The surface this binder covers is a mostly helical, leucine-rich face, edged with lysines, on a SarA/SarZ/Rot-like helix-turn-helix transcriptional regulator from Propionigenium maris. The binder is a helical miniprotein of 64 residues. Every structure and every effect on binding described here comes from computation, not from experiment.

Target sequence: MVEILLKTDQLYKHLKEEYHLSRTDILLLCVVEKLKKATLYKLDESLSVDRSLIVRRIRELEREEYIYKTKEGRCNEIHLRSKANRVIREVKNCKWSLLEEGA

Starting binder: QDEIEEALEEIGEENPEYSWVVSAAIFLLKSKKKKSKKFKRIIYKILKSGGGFEALFAVVILLL

Each variant is compared with the parent, the best design up to that point. Mutations are always in the binder, and target residues are identified as such.

Q: What do S19A and K45R do to the starting design?

A: Predicted binding is essentially unchanged. S19, in helix 2, only grazes target L47, S48 and V49, and alanine makes no lasting contact. Position 45, in helix 3, brushes target M1 as either lysine or arginine. Both seem peripheral, and the parent stays.

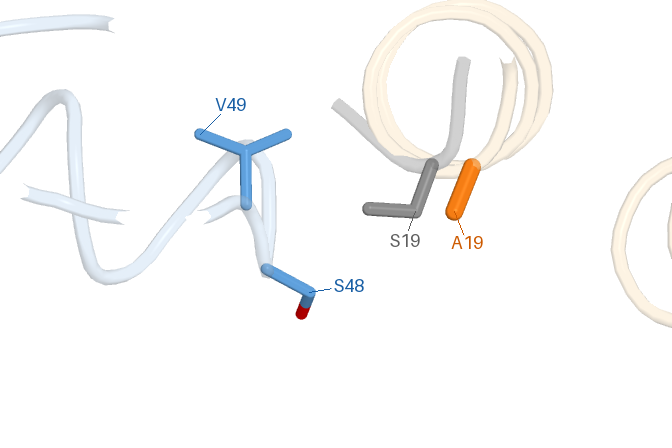
S19A near target S48 and V49, with the old side chain gray, the new one orange and target residues blue. Dashes in these pictures mark polar contacts in a single prediction; the text counts only contacts that most of the models share.

Q: How do K38I and F57I fare?

A: The variant ranks far worse, and no reliable binding arrangement emerges. K38, in helix 3, has no lasting target contact, whereas F57, in helix 4, lies against target T8, Y12, R23, I26 and L27. Losing that broad ring is the likelier cause, though the two mutations are not separated.

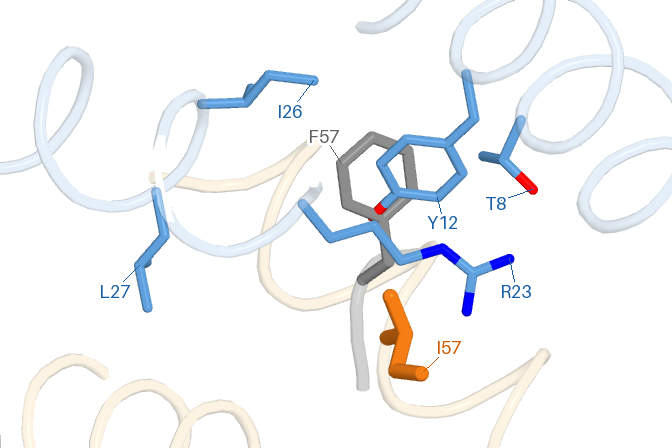
F57I with target T8, Y12, R23, I26 and L27.

Q: What about S23D, K38E and L62I?

A: Predicted binding is much weaker, and the binder cannot be placed with confidence. In the parent, S23 in helix 2 hydrogen-bonds to the backbone of target L47, and L62 in helix 4 meets target I4 and L98. A carboxylate or a differently branched side chain could upset these fits, but K38E may also contribute.

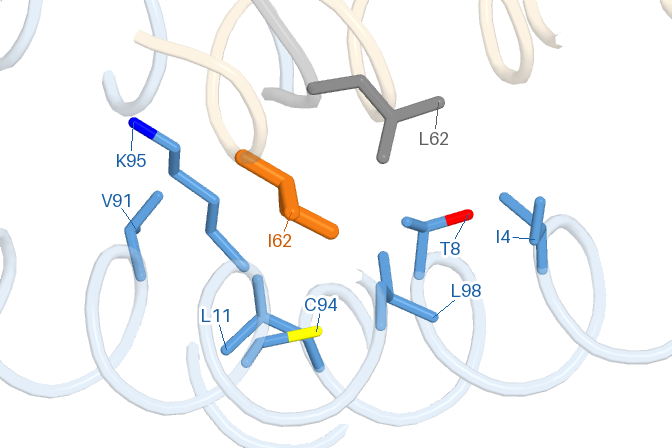
L62I, laid onto the parent's pose, near target I4, K95 and L98.

Q: Does I42V matter?

A: The predicted effect is negligible. Both side chains at this helix 3 position merely skim target I4, so the missing carbon probably costs little. The parent stays.

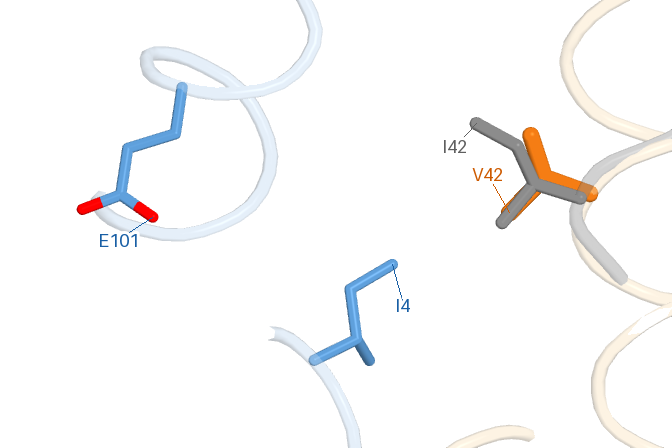
I42V with target I4 and E101.

Q: What happens with F27V and F39R?

A: This variant is predicted to bind better and becomes the parent. In helix 2, the smaller V27 keeps the contact with target L35. In helix 3, R39 rests against target L99, which F39 hardly reaches, although its charge sits near target K95. Binder S23 gains a hydrogen bond to the backbone of target S48, while L64 loses one to target K95. The binder may settle differently, but neither mutation can be credited alone.

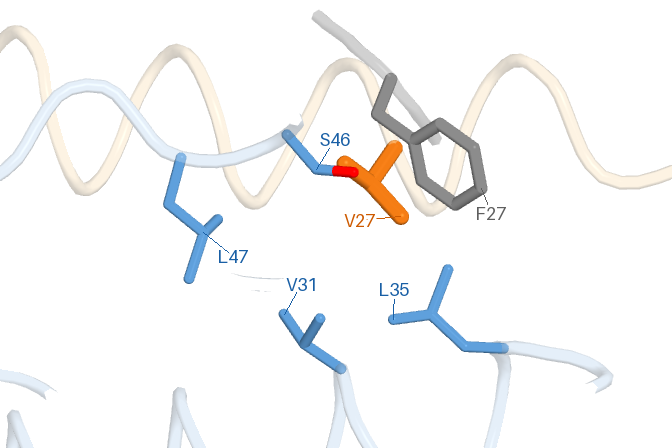
F27V with target V31, L35, S46 and L47.

Q: How do F53Y and L64F compare with the parent?

A: They rank about the same and are not kept. Position 53, in helix 4, contacts target R23 with either ring. At the binder's tail, F64 retains leucine's contacts with target C30, K34, V91 and K92 and adds E33 and I88. The extra reach brings no evident benefit.

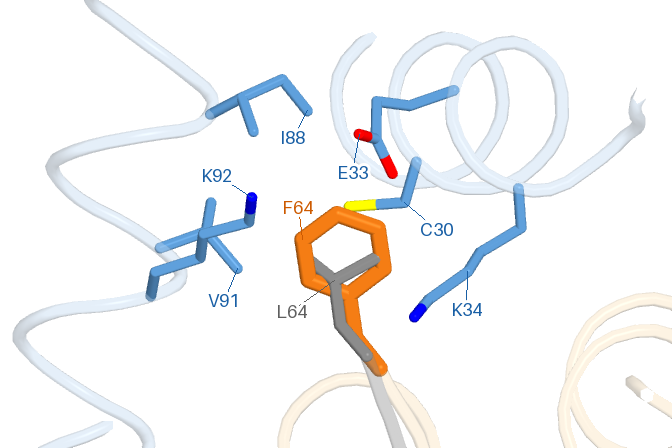
L64F with target C30, E33, K34, I88, V91 and K92.

Q: What does W20E do?

A: It is expected to enhance affinity greatly, and it is carried forward. W20, in helix 2, touches target T24, L27 and V49 and forms a backbone hydrogen bond with target S48. Glutamate gives up that bond, keeps the three contacts and hydrogen-bonds to T24. A slimmer side chain with a polar tip apparently suits this partly polar site better than a bulky ring.

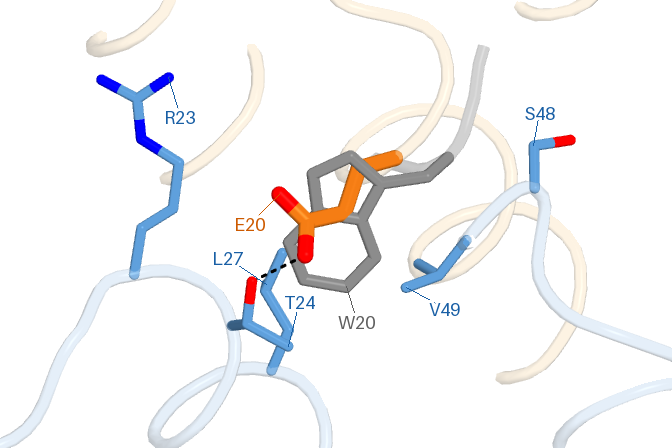
W20E with target R23, T24, L27, S48 and V49.

Q: And F53Y by itself?

A: The ranking hardly moves, so the parent stays. F53 contacts target Y12 and R23, while tyrosine retains only R23. Binder F57 also loses Y12, suggesting that this target residue is dispensable here.

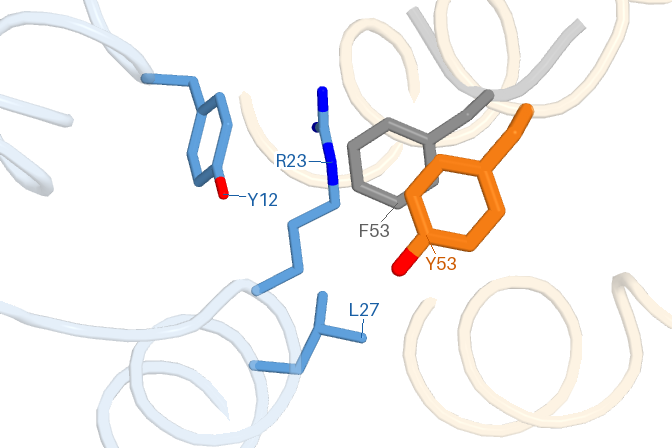
F53Y with target Y12, R23 and L27.

Q: What comes of S49A, A58I and L63Q?

A: The predicted effect is strongly negative. In helix 3, A49 loses serine's contact with target M1. In helix 4, I58 meets target I4 instead of T8, and Q63 gains a backbone hydrogen bond to target K34. Binder V27 and R39 lose target L35 and L99. Extra bulk at 58 may shift the binder, although the other mutations could share the blame.

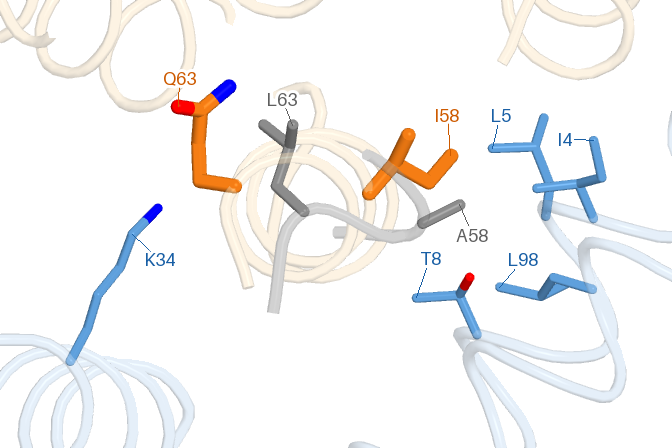
A58I and L63Q with target I4, T8 and K34.

Q: What about K32W, F53Q and L62M?

A: Predicted binding holds level, and none is kept. W32, in a loop, removes a positive charge near target K36 but makes no lasting contact. Q53 still meets target R23, so a ring seems optional there. M62 keeps target L98 and L99 and adds K95, consistent with a site that accepts a flexible hydrophobic chain.

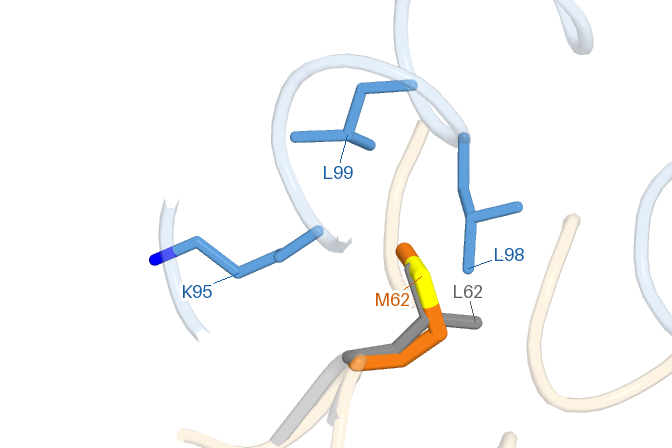
L62M with target K95, L98 and L99.

Q: Does S31E make a difference?

A: It ranks alongside the parent and is set aside. At this helix 2 position, serine just grazes target K34, whereas glutamate lies against K34 and L35 without forming a salt bridge. Binder L64 loses its packing with K34, which may offset the gain.

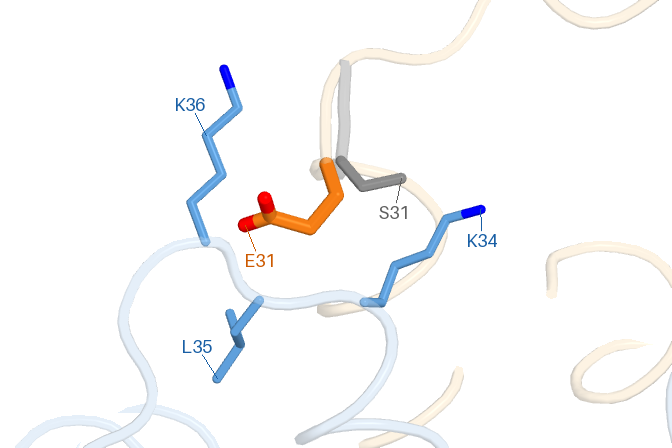
S31E with target K34, L35 and K36.

Q: How do A24E and I61E fare?

A: The variant is predicted to bind far worse, with no dependable model of the complex. A24, in helix 2, rests on target L27. I61, in helix 4, sits among target T8, L11, V91, C94, K95 and L98. Burying a charge is costly, and either glutamate could incur that cost in these largely nonpolar surroundings.

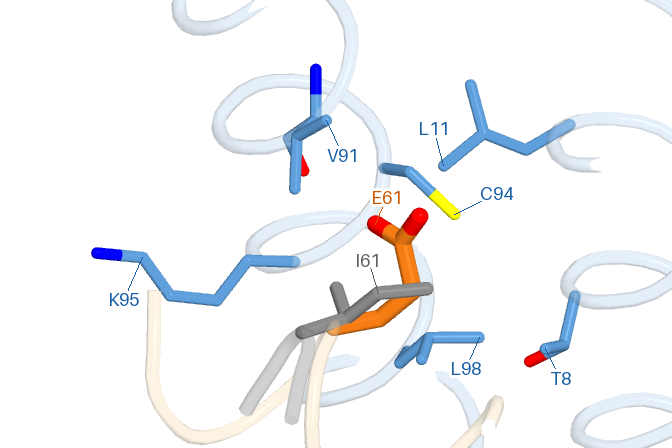
I61E, laid onto the parent's pose, among target T8, L11, V91, C94, K95 and L98.

Q: What happens with S19V, E54Q and L62R?

A: They are expected to reduce affinity sharply, and the binder's position becomes uncertain. S19 only skims target S48, and E54, in helix 4, sits near the like charge of target D9. L62 lies against target L98 and L99, so putting a charge there is the most plausible, though unproven, culprit.

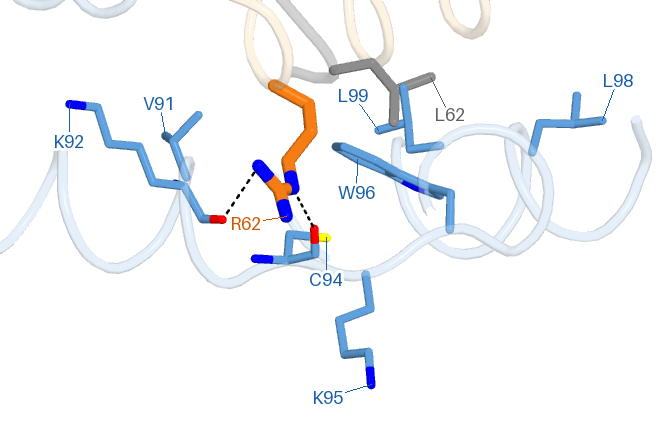
L62R near target K95, L98 and L99.

Q: What do E54K and A58R do?

A: Predicted binding is weaker. Both new side chains form salt bridges with target D9, and R58 extends alanine's contact with target T8 to L5 and L98. However, binder I46 loses target M1 and I4, and binder S49 loses M1. As with isoleucine, a larger residue at 58 may displace the binder, here outweighing the charge pairing.

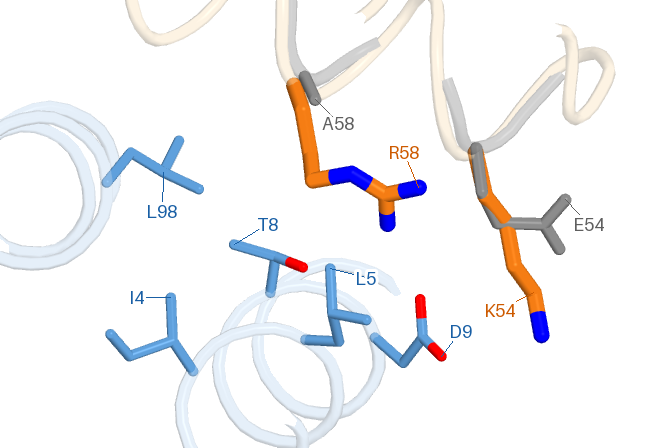
E54K and A58R with target L5, T8, D9 and L98.

Q: And G50S?

A: The predicted effect is neutral, and the parent stays. Neither residue at this loop position holds a target contact. Binder I46 loses target I4 and binder S49 loses target M1, so those losses alone seem insufficient to explain the previous variant's decline.

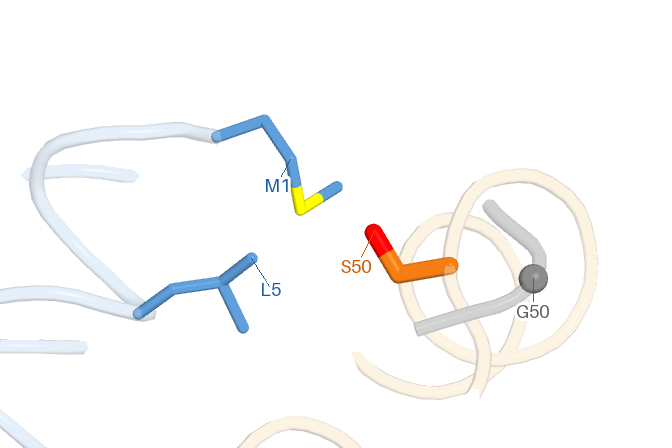
G50S near target M1 and L5.

Q: What comes of A24I, R39D and L63Q?

A: This combination ranks much worse. I24 reaches beyond target L27 to V31 and L47, while D39 removes the like charge near target K95 but nearly loses L99. Q63 again makes a backbone hydrogen bond to target K34. Binder V27 loses target L35, and I61 loses target T8. Crowding at 24 is one possible cause, but L63Q appears in both of its variants alongside a steep drop and is also suspect.

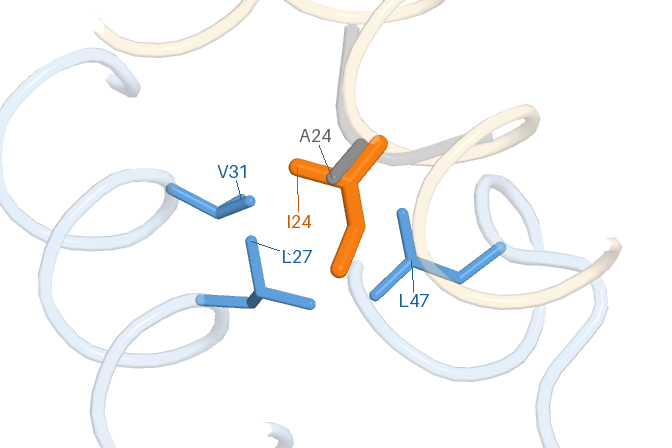
A24I with target L27, V31 and L47.

Q: How do K32E, I42V and F53Y compare with the parent?

A: Predicted binding is stronger, and all three are kept. E32 removes a positive charge near target K36 without making a lasting contact. V42 retains target G102 but loses L99, which binder K38 picks up. Y53 keeps target R23, and binder L28 gains target C30 and V31. I42V and F53Y were each neutral alone, the former in an earlier parent. That hints at K32E or the combination, but the contacts do not settle it.

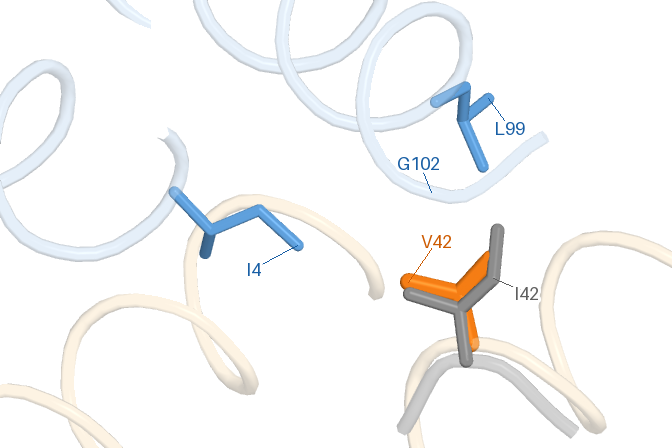
I42V with target I4, L99 and G102.

This last variant is the best overall. It carries W20E, F27V, K32E, F39R, I42V and F53Y, ranks far better than the start and has a confidently modelled interface.

Final binder: QDEIEEALEEIGEENPEYSEVVSAAIVLLKSEKKKSKKRKRVIYKILKSGGGYEALFAVVILLL

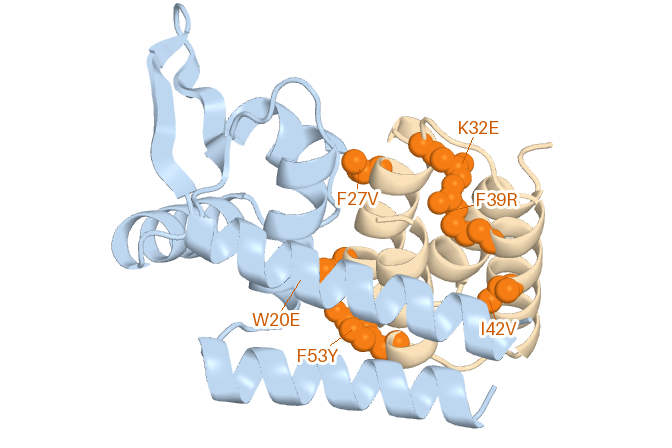
The final complex, with the target pale blue, the binder pale orange and side chains that differ from the start as orange spheres.

The predictions favor a hydrophobic helix 4: an aromatic F57 against target T8, R23, I26 and L27, an aliphatic I61 beside target L11, V91 and L98, and leucine or methionine at 62 against target L98 and L99. At the tail, either leucine or phenylalanine at 64 covers target C30 and V91. In helix 2, the clearest preference is glutamate over tryptophan at 20, hydrogen-bonding to target T24. Nearby, binder S23 bonds to the target backbone, and V27 and L28 cover target V31.

More tentatively, since the evidence comes from combined mutations, the predictions favor keeping alanine at 24 and 58 and leucine at 63, and avoiding charges at 23, 24, 61 and 62. Positions 31, 50 and 53 tolerate the changes tried. Added contacts or salt bridges do not by themselves improve predicted binding on this surface.